Client: A tryptophan sits in a loop at the binding site of my target, a DUF3833 domain-containing protein from Rhodovibrio.

The target sequence is: MKPEDFASNEPAFALEDFFAGKGKAWGLFQDRFGKVRKQFVADTHGTWDPVENKLALTESFVYDDGSQEARTWHIRKLDNGYYQADTDDLVGAAEIEAAGNAVNLRYRMKVPINGKSVALDFDDWMFRQSDDMVIDRAIVTKWGVQIGTLIISFQRTAAQSGGQQAAE

My starting 85-residue helical minibinder is: NRMIDRLFALAKYLKDRDLDLAMKAVVLMFGLVEPTDPASKKLFNKMIDFMAKVDEAKDHAEKKRYFKKLIKAFLVYLKAEKAKQ

Predicted complex (target, then binder):
Amino acid sequence: MKPEDFASNEPAFALEDFFAGKGKAWGLFQDRFGKVRKQFVADTHGTWDPVENKLALTESFVYDDGSQEARTWHIRKLDNGYYQADTDDLVGAAEIEAAGNAVNLRYRMKVPINGKSVALDFDDWMFRQSDDMVIDRAIVTKWGVQIGTLIISFQRTAAQSGGQQAAE
Amino acid sequence: NRMIDRLFALAKYLKDRDLDLAMKAVVLMFGLVEPTDPASKKLFNKMIDFMAKVDEAKDHAEKKRYFKKLIKAFLVYLKAEKAKQ
């Protein structure tokens, strides 16, 4: 499955268009046996710099056990539907490709498991469903073997007409 | 059960011959699913510790050394899980 398979699908998904301003996310992780292991809610806040073609996206998570986590992605828009992204927990760079309503992110990230940082690989697919909603499904692997699936729904605050955006 | 025994034997055999394939075999059997009982949790945490050290290894020799320790911890874990069934 490649982003080009969705090139004719609408609405078109540009990360800076969807994630600029305020939003919210709801998500869960299922292990490879289908059991839900974690659930979470996040507030999202994106700041788009059109001069530098950079999106700073902060996700502030609250997990079902009450713990909290925040992550800021630094995303540079490149040519022809490509982006590059970085965050503190990333191993290497994240490769991002967009076509039609689809965005694919492939990355390796250090994840805390019982207080130890374990590197996991993510093949993360986002599909924009409307102006204000995205469904996200990621396959999580360790050393090439699937250990589970992340499912996330993102909702953004609707933008105002007239070209002014909330810079939140 | 027979599939698990064969995967385990393959992982043990491969650790000295094809490290990447042996690592895949361990994850296929282990799955990173945390157990519920306290004794198995201690073994699970030791396996996670060695797995993290494999991730952080600076060269192939260090990677192989920590993977050998992961295999040993995994053997103990599997025996404990099997004894509960």

Consultant: That is the target's Trp143. All structures and outcomes here are computed rather than measured, with each effect coming from a comparison of predicted interfaces. Substitutions are in the binder, and each variant is judged against the parent, the best design so far.

Client: What does p.Met23Ile do in helix 2?

Consultant: It underperforms in silico. Isoleucine touches the target's Trp143, as methionine does, but despite new packing elsewhere, the binder loses hydrogen bonds from Lys24 to the Trp143 backbone and from its own backbone to the target's Arg32. A branched side chain may seat the helix differently.

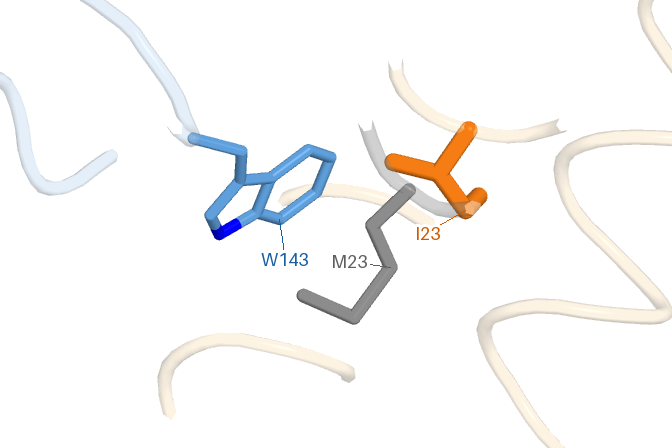
The p.Met23Ile substitution beside Trp143, with the old side chain gray, the new one orange and target residues blue. The close-ups each come from a single predicted structure, whose polar contacts are dashed; the discussion ignores those that don't recur across predictions.

Client: And p.Asp55Pro, in helix 3?

Consultant: This variant underperforms badly in silico. The parent's Asp55 forms a salt bridge with the target's Lys142 and hydrogen bonds with Trp143 and the Ala119 backbone. Proline cannot supply these and may distort the helix. No reliable binding pose emerges.

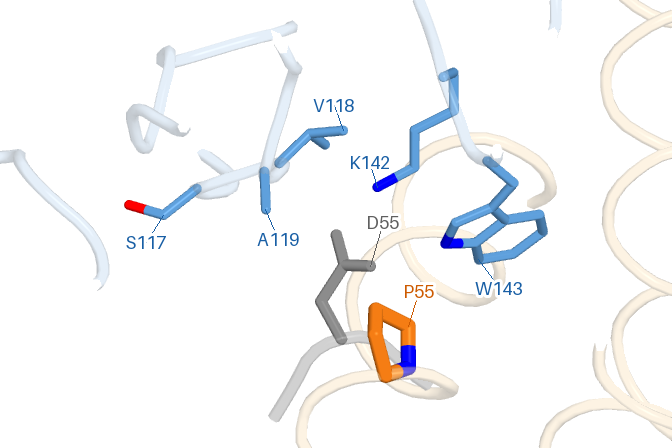
The p.Asp55Pro variant overlaid on the parent's pose, near target Ala119, Lys142 and Trp143.

Client: What about p.Asp55Ser?

Consultant: It also underperforms by a wide margin in silico, and its placement is uncertain. Serine can hydrogen-bond, but it probably lacks the reach and charge to replace aspartate against the target's Lys142.

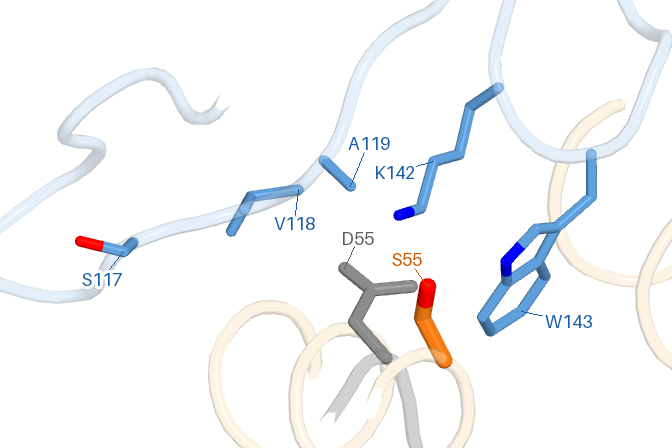
The p.Asp55Ser variant overlaid on the parent's pose, near target Ala119, Lys142 and Trp143.

Client: Suppose p.Met23Pro comes with p.Lys46Gly in helix 3?

Consultant: In silico, the pair greatly underperforms. Pro23 loses methionine's contact with the target's Trp143, and the binder's Lys24 and Asp55 stop hydrogen-bonding to that residue. Position 46 has no lasting target contact either way. Proline disturbing helix 2 is plausible, though this variant cannot separate the substitutions.

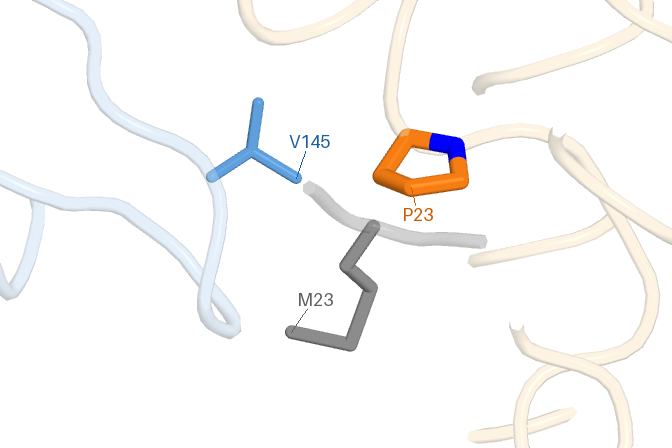
The p.Met23Pro substitution near target Val145, with the parent overlaid on the new pose.

Client: How does p.Glu56Val fare in helix 3?

Consultant: It outperforms the parent in silico and is carried forward. Glutamate's salt bridge to the target's Lys110 disappears, and valine makes no stable contact in its place. Elsewhere, the binder's Glu34 gains a salt bridge to the target's Arg37, and Leu32 replaces Val33 against the target's Phe33, while some other contacts lapse. The benefit may come indirectly from that rearrangement.

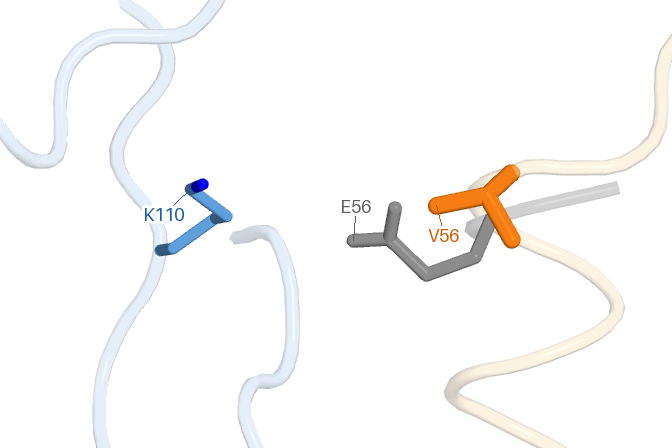
The p.Glu56Val substitution and target Lys110.

Client: What about p.Glu34Tyr in the loop, with p.Met51Gln in helix 3?

Consultant: Together they underperform heavily in silico. Glu34 pairs with the target's Lys35 and Arg37 in the parent, whereas tyrosine only grazes Arg37. Gln51 stays against Trp143 but trades methionine's packing on Lys142 for a hydrogen bond, and the binder's Asp55 loses its bond to Ala119. Either the lost charge or the added polarity beside the tryptophan could be responsible.

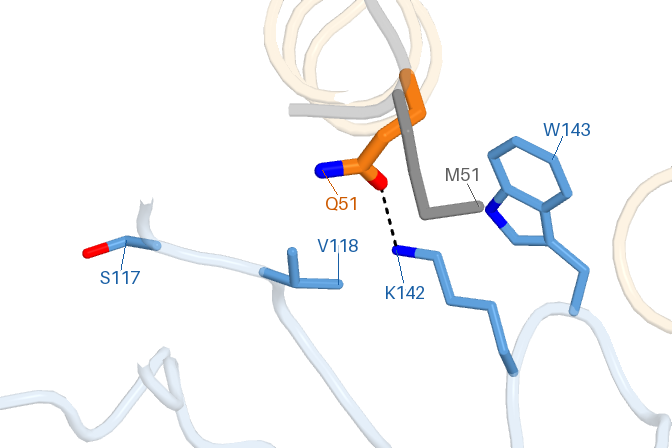
The p.Met51Gln substitution near target Val118, Lys142 and Trp143.

Client: And p.Asp49Lys in helix 3, with p.Leu70Met in helix 4?

Consultant: The variant is about level in silico, so the parent stays. Lys49 gives up aspartate's salt bridge to the target's Lys116 but still rests against it. Met70 touches Trp143 as leucine does. That salt bridge seems dispensable, unless the methionine or a new backbone hydrogen bond from the binder's Phe30 to Arg32 compensates.

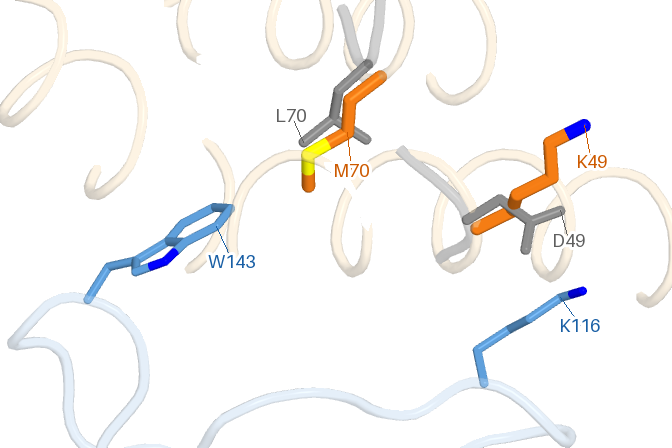
The p.Asp49Lys and p.Leu70Met substitutions with target Lys116 and Trp143.

Client: What happens with p.Lys46Gly and p.Met51Val?

Consultant: This combination outperforms in silico, and both substitutions enter the parent. Position 46 still has no lasting contact. Val51 keeps methionine's packing against the target's Trp143 but no longer reaches Lys142, and the binder's Leu28 loses its backbone hydrogen bond to Arg32. A compact hydrophobic residue may fit better here, but the contacts do not explain the gain, and neither substitution can take sole credit.

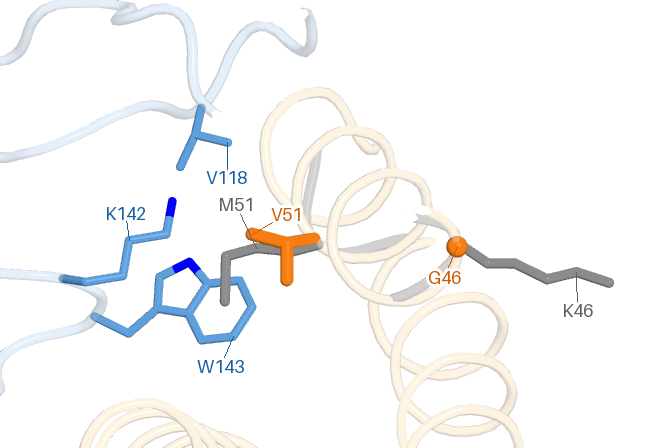
The p.Met51Val and p.Lys46Gly substitutions with target Val118, Lys142 and Trp143.

Client: How about p.Met23Lys with p.Phe30Tyr, both in helix 2?

Consultant: The result underperforms sharply in silico. Lys23 still lies against the target's Trp143, but the binder's Lys24 and Asp55 lose their hydrogen bonds there, and Glu34 loses its salt bridge to Arg37. Tyr30 merely brushes the target's Phe33, where phenylalanine has no stable contact. A charge beside the tryptophan may be the problem.

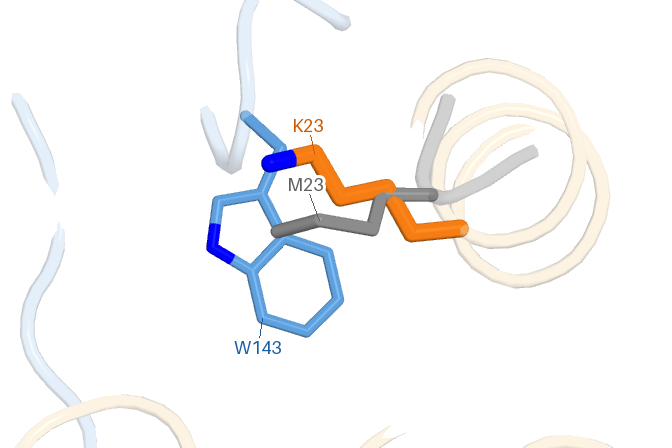
The p.Met23Lys substitution, from the variant with p.Phe30Tyr, beside target Trp143.

Client: And p.Met23Lys with p.His60Gln in helix 4?

Consultant: That underperforms in silico too, though less severely. Lysine takes over methionine's contact with the target's Trp143, neither residue at 60 engages the target, and the other contacts hold. They leave the decline unexplained.

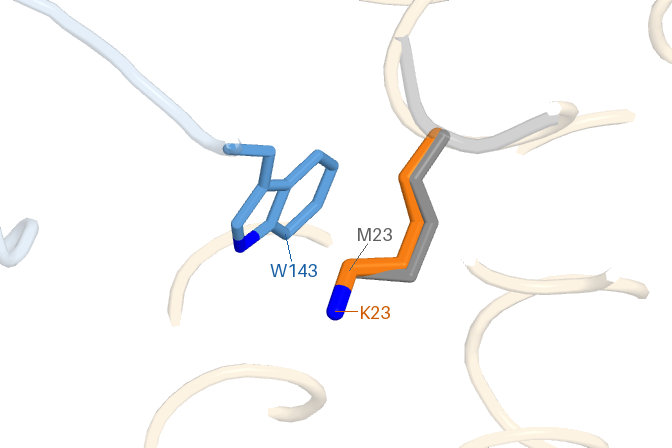
The p.Met23Lys substitution, from the variant with p.His60Gln, beside target Trp143.

Client: What does p.Met23Lys do alone?

Consultant: By itself it underperforms drastically in silico. Lysine still touches the target's Trp143, and the binder's Phe67 joins it, but the hydrogen bonds from Lys24 and Asp55 to that residue vanish. This substitution is therefore enough to cause a large decline, perhaps because its charged tip suits the hydrophobic surroundings poorly.

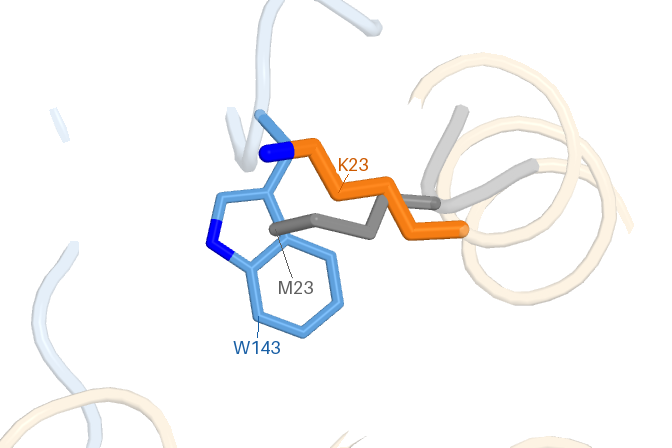
The lone p.Met23Lys substitution beside target Trp143.

Client: What if p.Met23Lys is paired with p.Val51Met?

Consultant: In silico, it underperforms the parent by far. The binder adopts a different pose, with Lys23 still on the target's Trp143 and the restored Met51 reaching beyond it to Lys142 and Val145. That broader contact does not rescue the lysine variant.

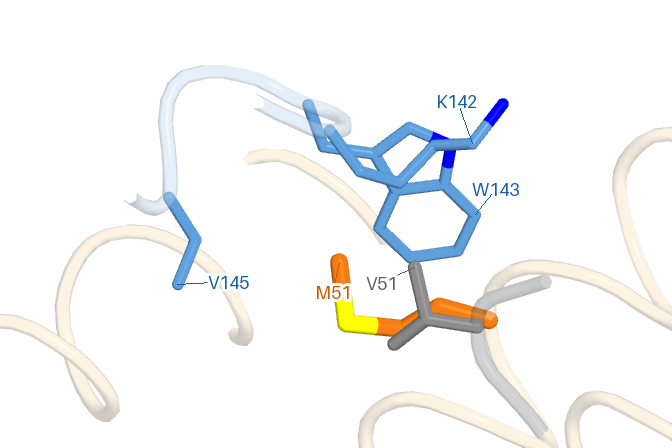
The p.Val51Met substitution near target Lys142, Trp143 and Val145, with the parent overlaid on the new pose.

Client: And p.Phe30Tyr with p.Val51Met?

Consultant: This pairing underperforms in silico. Position 30 makes no lasting target contact with either ring. Met51 adds the target's Lys142 to valine's Trp143 contact, and the binder's Leu28 regains its hydrogen bond to Arg32. The decline fits a preference for valine at 51, although the tyrosine could contribute.

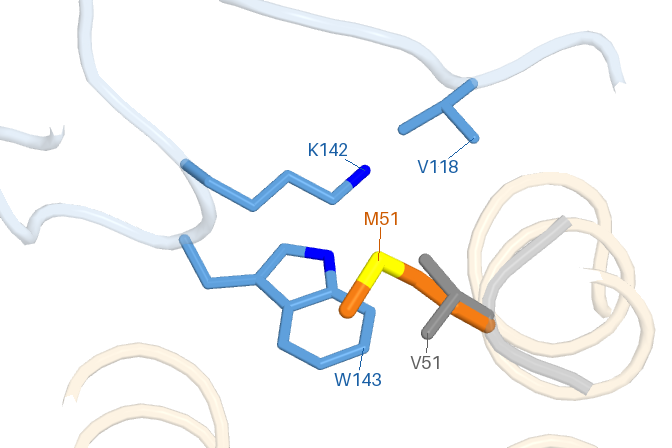
The p.Val51Met substitution near target Val118, Lys142 and Trp143.

Client: What about p.Asp55Asn?

Consultant: It underperforms severely in silico, with no dependable pose. Asparagine is close to aspartate in size but is neutral, so it cannot form the salt bridge to the target's Lys142. Alongside proline and serine, this suggests that the carboxylate itself matters.

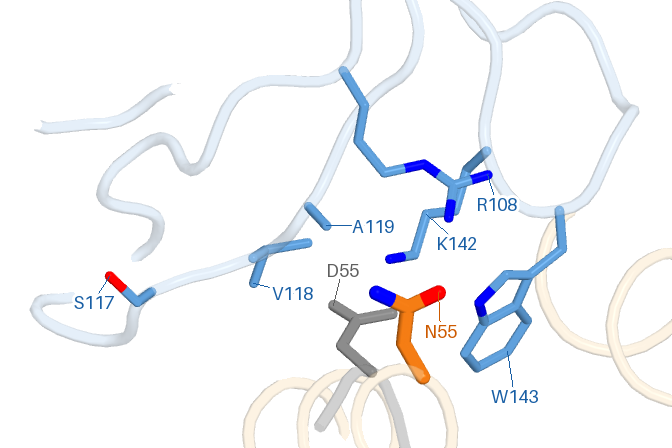
The p.Asp55Asn variant overlaid on the parent's pose, near target Arg108, Ala119, Lys142 and Trp143.

Client: How does p.Met23Lys fare with p.Met47Leu in helix 3?

Consultant: The variant underperforms steeply in silico. Neither residue at 47 holds a target contact. Lys23 remains against the target's Trp143, but the binder's Lys24 and Asp55 again lose their hydrogen bonds there, much as with lysine alone.

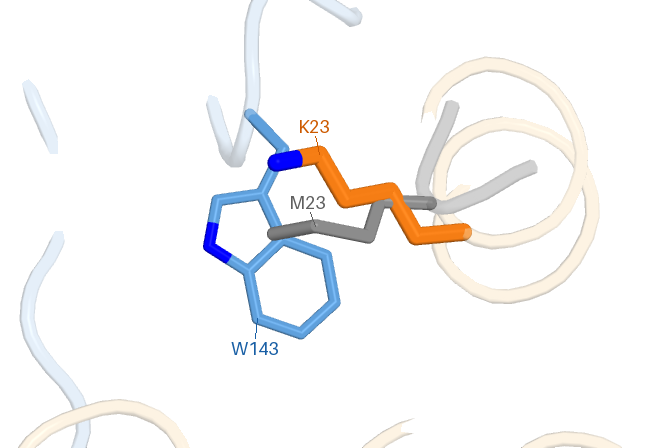
The p.Met23Lys substitution, from the variant with p.Met47Leu, beside target Trp143.

Client: Which design is best overall?

Consultant: The one carrying p.Lys46Gly, p.Met51Val and p.Glu56Val. It far outperforms the starting design in silico, with a confidently predicted interface, though whether it really binds is unknown.

Its sequence is: NRMIDRLFALAKYLKDRDLDLAMKAVVLMFGLVEPTDPASKKLFNGMIDFVAKVDVAKDHAEKKRYFKKLIKAFLVYLKAEKAKQ

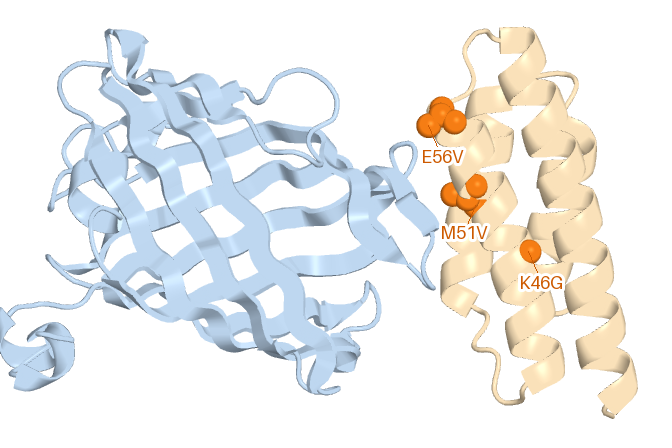
The final complex, with the target pale blue, the binder pale orange and side chains that differ from the start as orange spheres.

Client: So what does this target want from a binder?

Consultant: The predictions favor hydrophobic side chains around the target's Trp143, supplied by the binder's Met23, Val27, Val51, Val54 and Leu70. Flexible, uncharged methionine does best among the residues tried at 23, and valine at 51 is favored in combination with Gly46. Aspartate at 55 appears essential, linking the target's Lys142, Trp143 and Ala119, while the binder's Lys24 bonds to the Trp143 backbone.

Farther out, the favored design sets Glu34 against the target's Arg37, Leu32 against Phe33, Asn45 against Asn114, and Ile48 against Ile113 and Lys116. Salt bridges seem less important from position 49, and valine beats glutamate at 56. The predictions argue against lysine, isoleucine or proline at 23, and against removing the negative charge at 55.